Researcher: The site on this target, a co-chaperone HscB homolog from Gammaproteobacteria, mixes greasy helical surfaces with acidic and basic side chains. A binder has to cover nonpolar patches while accommodating the charges beside them.

The target sequence: MARSWILVAKDSMKASYSITRMLKMHAGAAKALTFRDVLIHPSLPPNLTQNYFELFSLPQQYAVECSELDARYRKLQHTVHPDRFVSAGDQERRVSMQQATHINEAYQVLKDPLRRGRYLLELRGHAIEDQQTTHQDAEFLMQQIELREALGDIRRQDDPLQALDRLAREVQAQYRALESALAQALDAGEETEQAVSLVLKMQYFMRLQSEVQELEADLEDELD

The starting minibinder, 87 residues long: GDDDDERRLRREVVARLEITILLVYDYREDNDGYLDDDERDILTELIGALKVLARAVAARDPDETARAHARVVRVAAAFSRHARRRR

This is the structural model for those sequences.
């Protein structure tokens, strides 16, 4: 006879949190512990009257024409031309540099499908908090574990680069499917809870894509 | 009822353990340049121990869950001791 199932389950939960804390204590100075932190914007700059969509005169929606965004970014860059700082007073120069930095930050956020989605959710009042996932999609999490295991087995394959290419294509295909689903959730249905879940899933795949790219580079160096 | 509460707790614990497995994978990859071979082996063992624990919780096996939990704690402590010696 074992102790109450509830006590055993709570012990397992405590071990999980204890391991997380232990890893944070021993992390190297160069890396944050959480794999979802790579895309979290630390904080927005002090308030301007315009959000990023307004800055570029774009509709506040997930679907963005990349060529239009690029063109509007280039136009705004010309408006805050660096050469105008040479003859300007100190305060005017500081304002122009702040505008140029802000325009670039806005562009980088809107250009990236994941950051754009997170930003749009934030504008709608639904900031995604650190390590607070409300989803308990065990099948998705198991899939992620299996993909990480497959990545770890690549070197043992007969043709590691070919095996890695197949894995890379699968990861990219799933990321694109999530991106498409996110566009539907945000623009067609305004399904906020589903959109949050999709952004969190995209973050897992973005991390996996980065690991695939790192292994590919390592394998190419080893085979040369 | 009570059965529904237990099922919900079980699913929550399994999901949390799965997240922890992914965090250990990330830690090992992100810190590869700082880890020695023993530390990498201990983290690999930790991933395996966590997988066993998650399966035991999912299967509602209290005795196996208790054994797997003890192994996880032991392996995690071993990693912490090795990591402290590097300092």

Modeller: Every structure and outcome here comes from computation, with no measurement behind it. Each step makes a substitution in the incumbent, the best design so far, and is judged against it.

Researcher: What does changing binder glutamate 6 to tryptophan do, early in helix 1?

Modeller: It is predicted to impair binding severely. Glu6 lies against target Trp5 and hydrogen-bonds to it, whereas the variant cannot be placed reliably. Losing the carboxylate or adding a bulky ring could be responsible. Glu6 stays.

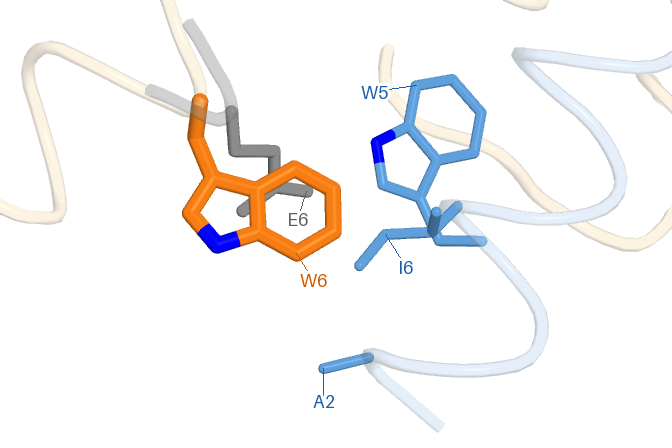
Glutamate 6 to tryptophan near target Ala2, Trp5 and Ile6, with the old side chain gray, the new one orange and target residues blue. In every panel, a dashed line is a polar contact in that particular model; the text goes by what most predictions agree on, which may be fewer bonds.

Researcher: And lysine 51 to asparagine, in the binder's helix 2?

Modeller: That ranks far lower. Lys51 forms a salt bridge with target Glu149, which a short, neutral amide cannot reproduce. This is a plausible cause, though the variant's position is uncertain.

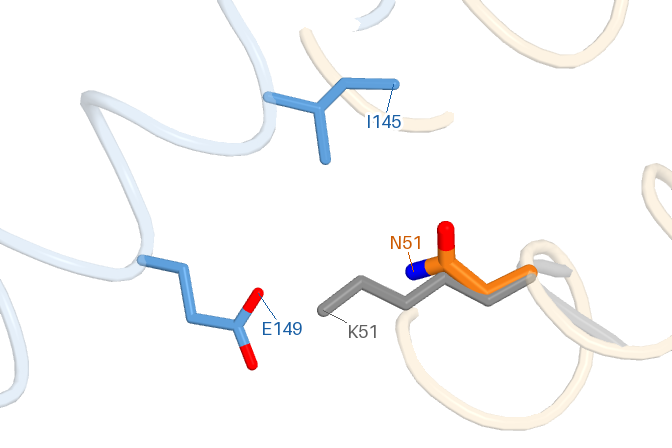
Lysine 51 to asparagine, overlaid on the incumbent's pose, with target Ile145 and Glu149.

Researcher: Back in helix 1, what about threonine 20 to isoleucine?

Modeller: The predicted effect is strongly negative. Binder Thr20 rests against target Ser16 and Ile19 and hydrogen-bonds to that serine. Isoleucine is also branched, but larger and without a hydroxyl, so it may fit poorly. No dependable arrangement emerges to confirm that.

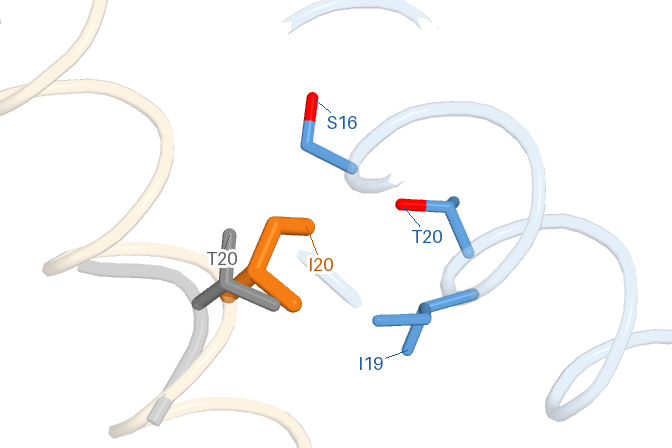
Threonine 20 to isoleucine, with target Ser16, Ile19 and Thr20.

Researcher: How does leucine 22 to serine fare, in the same helix?

Modeller: The variant is predicted to bind worse. Leu22 nestles among target Gln144, Ile145, Arg148 and Tyr204, all of which offer nonpolar carbon surface. Small, polar serine probably leaves that space underfilled, although its contacts are unresolved.

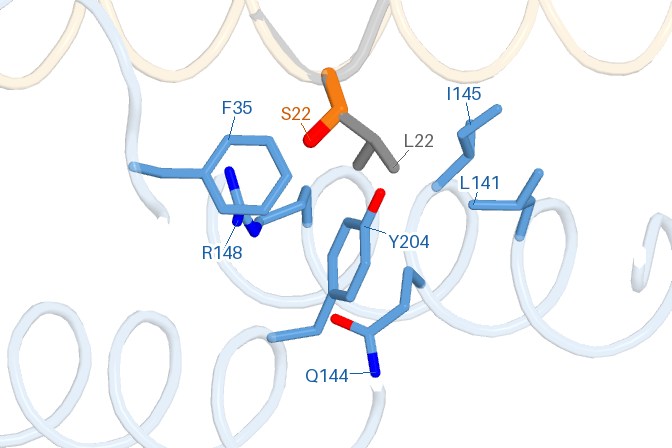
Leucine 22 to serine, overlaid on the incumbent's pose, with target Gln144, Ile145, Arg148 and Tyr204.

Researcher: Further along, aspartate 30 to asparagine?

Modeller: This is predicted to diminish binding. Asp30 touches target Lys31 and forms a salt bridge with target Arg207. Asparagine keeps the shape but drops the charge, suggesting that the charge matters, though the new complex is too uncertain to inspect.

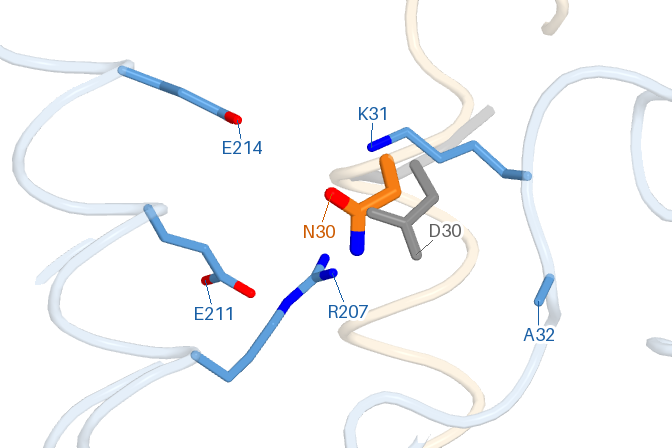
Aspartate 30 to asparagine, overlaid on the incumbent's pose, with target Lys31, Arg207 and Glu211.

Researcher: What comes of glutamate 12 to arginine, earlier in helix 1?

Modeller: It ranks lower, so the starting design remains the incumbent. Glu12 only grazes target Met13 and Gln136, and the variant has no trustworthy placement. The contacts don't explain this loss.

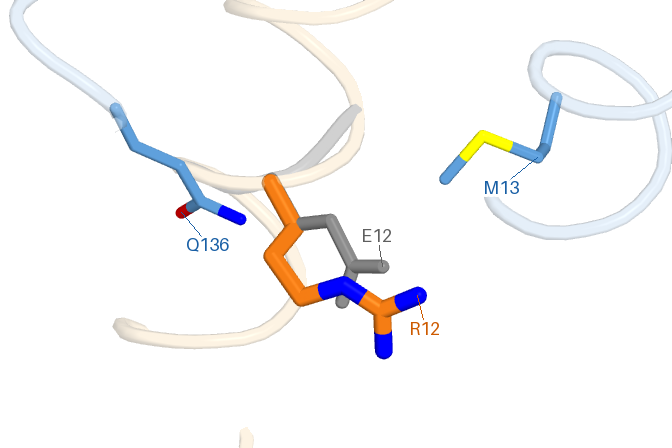
Glutamate 12 to arginine, overlaid on the incumbent's pose, with target Met13 and Gln136.

Researcher: And glutamate 29 to histidine, late in that helix?

Modeller: It is predicted to boost binding greatly, and this design becomes the incumbent. Glu29 merely brushes target Arg207 and Glu211, while His29 lies against Glu211 and hydrogen-bonds to target Glu214. Replacing a negative charge with a ring that can donate hydrogen bonds plausibly suits these acidic neighbours.

Other contacts shift too. Binder Leu23 meets target Leu23, binder Asp30 trades its contact with target Lys31 for a hydrogen bond to target Thr34, and binder Asp26 leaves target Phe35.

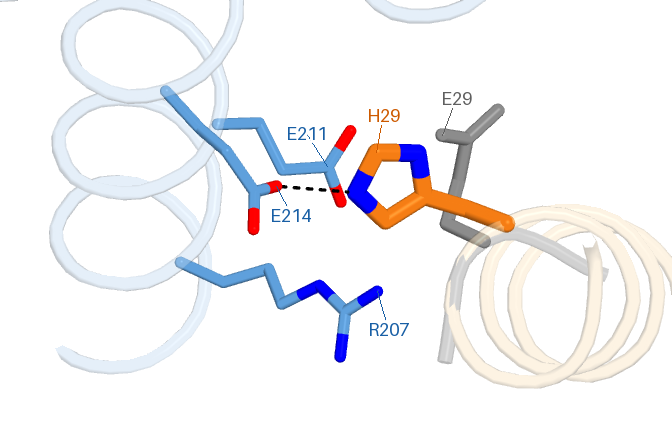
Glutamate 29 to histidine, with target Arg207, Glu211 and Glu214.

Researcher: With His29 in place, what about aspartate 26 to leucine, a turn away?

Modeller: Predicted binding is much worse, so Asp26 stays. Although close to the like charge of target Glu211, it forms salt bridges with target Arg148 and Arg207. Losing those probably outweighs any relief from repulsion, but where leucine would sit is unclear.

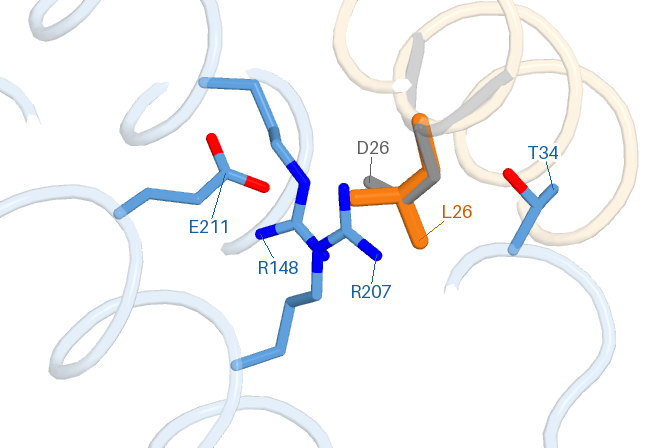
Aspartate 26 to leucine, overlaid on the incumbent's pose, with target Arg148, Arg207 and Glu211.

Researcher: And glutamate 18 to leucine, midway along helix 1?

Modeller: This step is predicted to improve binding, and Leu18 joins His29 in the incumbent. Glu18 sits against target Ala138, Leu141 and Ile145 without a salt bridge. Leucine keeps those neighbours and adds target Met142, likely suiting this greasy patch because it has no charge to pull out of water. Elsewhere, binder Asp30 regains target Lys31, while some contacts lapse, including that between the two chains' Leu23 residues.

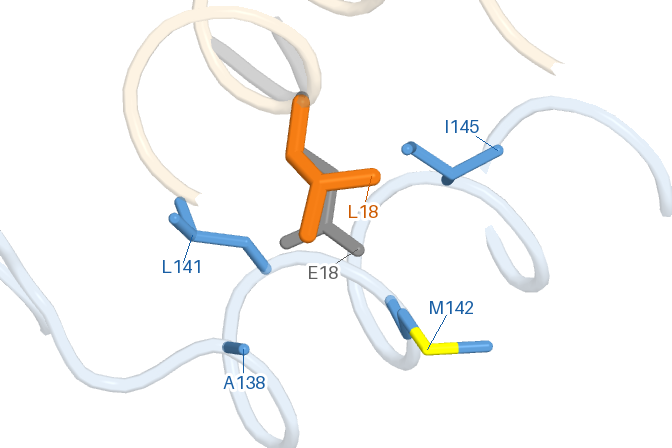
Glutamate 18 to leucine, with target Ala138, Leu141, Met142 and Ile145.

Researcher: What does glutamate 12 to leucine do on that background?

Modeller: It ranks about level and is not kept. Leucine reaches target Thr134, where glutamate only skims target Met13 and Gln136. The acid therefore seems dispensable, and arginine's poorer showing may reflect something about arginine or the earlier background.

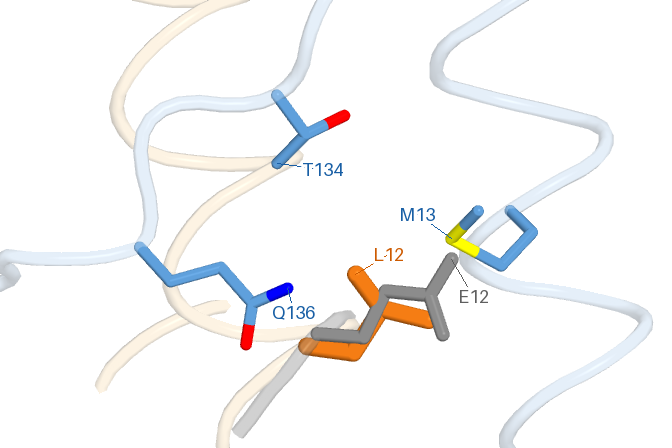
Glutamate 12 to leucine, with target Met13, Thr134 and Gln136.

Researcher: How about binder leucine 23 to aspartate, also in helix 1?

Modeller: The predicted effect is neutral, so leucine stays. Its nonpolar contact with target Thr20 becomes a hydrogen bond, while binder Leu50 loses touch with target Ile19. The gains and losses may cancel.

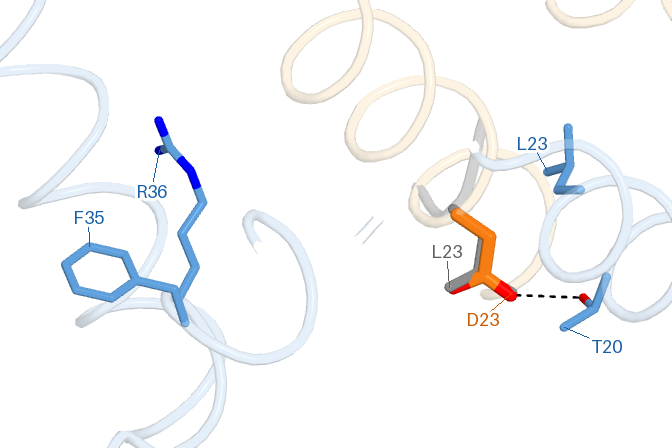
Leucine 23 to aspartate, with target Thr20, Leu23, Phe35 and Arg36.

Researcher: Returning to helix 2, lysine 51 to glutamate?

Modeller: That is predicted to impair binding. The salt bridge to target Glu149 gives way to neighbouring negative charges, and binder Tyr25 loses its hydrogen bond to the same residue. Together with the asparagine result, this points to a preference for positive charge, and Lys51 is retained.

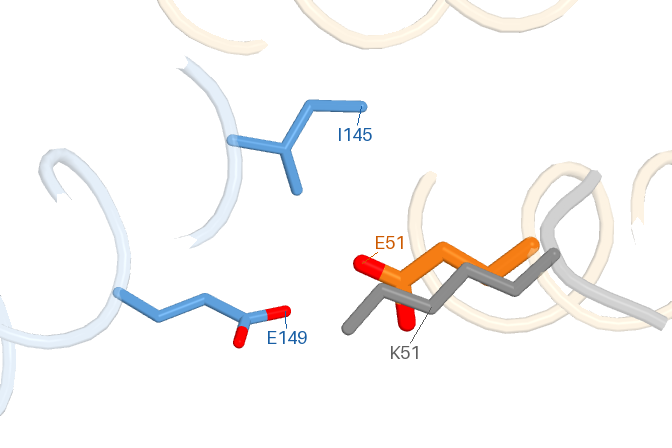
Lysine 51 to glutamate, with target Ile145 and Glu149.

Researcher: What about arginine 60 to tyrosine, in the loop after helix 2?

Modeller: Predicted binding hardly moves. Tyrosine settles against target Trp5, which arginine scarcely reaches. Binder Glu6 meanwhile gains contact with target Ile6 but loses its hydrogen bond to Trp5, perhaps an even trade. The incumbent stands.

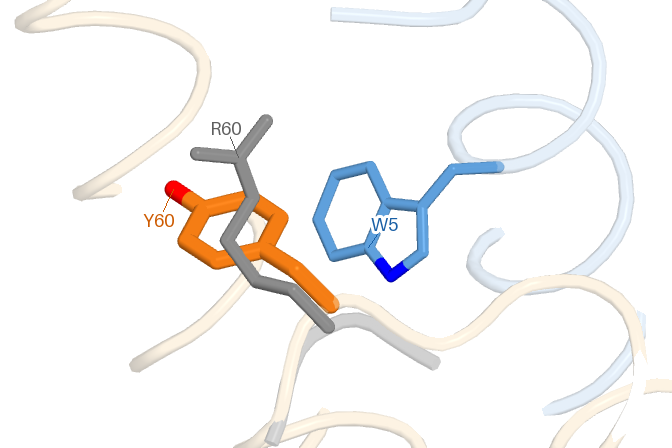
Arginine 60 to tyrosine, beside target Trp5.

Researcher: And binder leucine 23 to glutamine?

Modeller: It ranks alongside the incumbent without replacing it. Glutamine keeps the contact with target Thr20 and adds a hydrogen bond, while binder Phe79 parts from target His26. A bond that replaces one to water may bring little net gain.

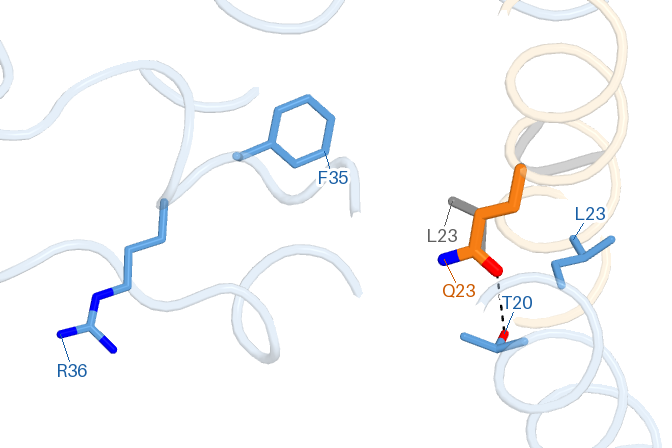
Leucine 23 to glutamine, with target Thr20, Leu23, Phe35 and Arg36.

Researcher: Early in helix 1, what follows from arginine 10 to alanine?

Modeller: Essentially no change is predicted, and Arg10 stays. Both residues touch target Trp5. Binder Arg60 now meets that ring too, while binder Glu6 loses its hydrogen bond to it. Neither the long side chain nor that bond appears essential here.

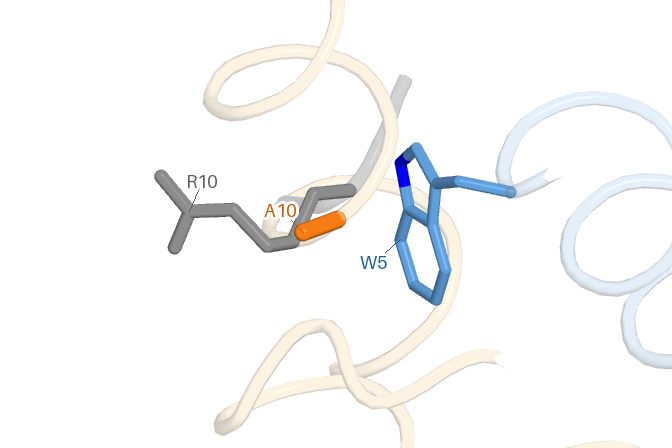
Arginine 10 to alanine, beside target Trp5.

Researcher: How does binder leucine 23 to phenylalanine compare?

Modeller: It ranks about the same and is set aside. The ring keeps target Thr20 and extends to target Leu23, Lys24 and Leu33. Binder Phe79 also reaches target Leu23, while binder Asp30 loses contact with target Lys31. Since acid, amide and ring all fare like leucine, this position seems permissive.

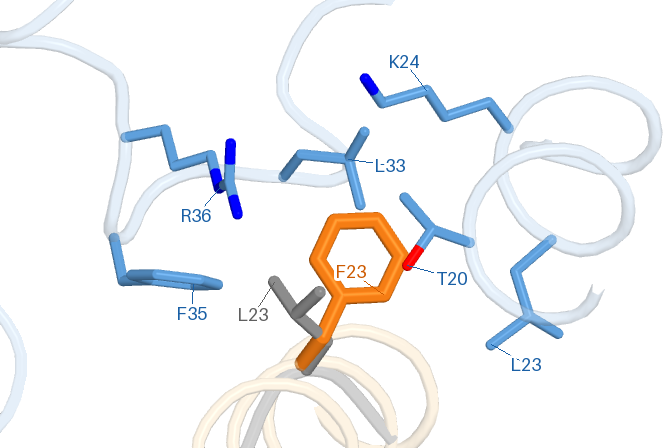
Leucine 23 to phenylalanine, with target Thr20, Leu23, Lys24 and Leu33.

Researcher: Which design is best overall?

Modeller: The one carrying glutamate 29 to histidine and glutamate 18 to leucine. It is predicted to bind far better than the start, with a confidently modelled interface.

Its sequence: GDDDDERRLRREVVARLLITILLVYDYRHDNDGYLDDDERDILTELIGALKVLARAVAARDPDETARAHARVVRVAAAFSRHARRRR

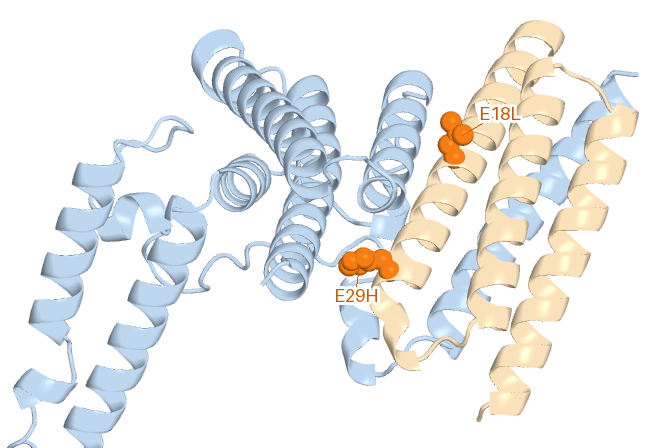
The whole final complex, with the target pale blue, the binder pale orange and its substituted Leu18 and His29 as orange spheres.

Researcher: So what does this target want from a binder?

Modeller: The predictions favor a helix 1 that matches each patch it crosses. That means leucine-like side chains at binder positions 18 and 22, around target Ile145, and a small hydroxyl-bearing residue at 20, beside target Ser16. They favor acids at 26 and 30 for target Arg207, histidine at 29 facing target Glu211 and Glu214, and, in helix 2, a positive charge at 51 opposite target Glu149. Helices 2 and 3 also cover target Ile19 and Met22, though no substitution tests those contacts directly.

Binder positions 10, 23 and 60 tolerate the substitutions tried, but extra contacts there bring no predicted gain. The things to avoid are tryptophan at 6, arginine at 12, isoleucine at 20, a small polar residue at 22, glutamate at 18 or 29, and removing the charges that pair positions 26, 30 and 51 with the target.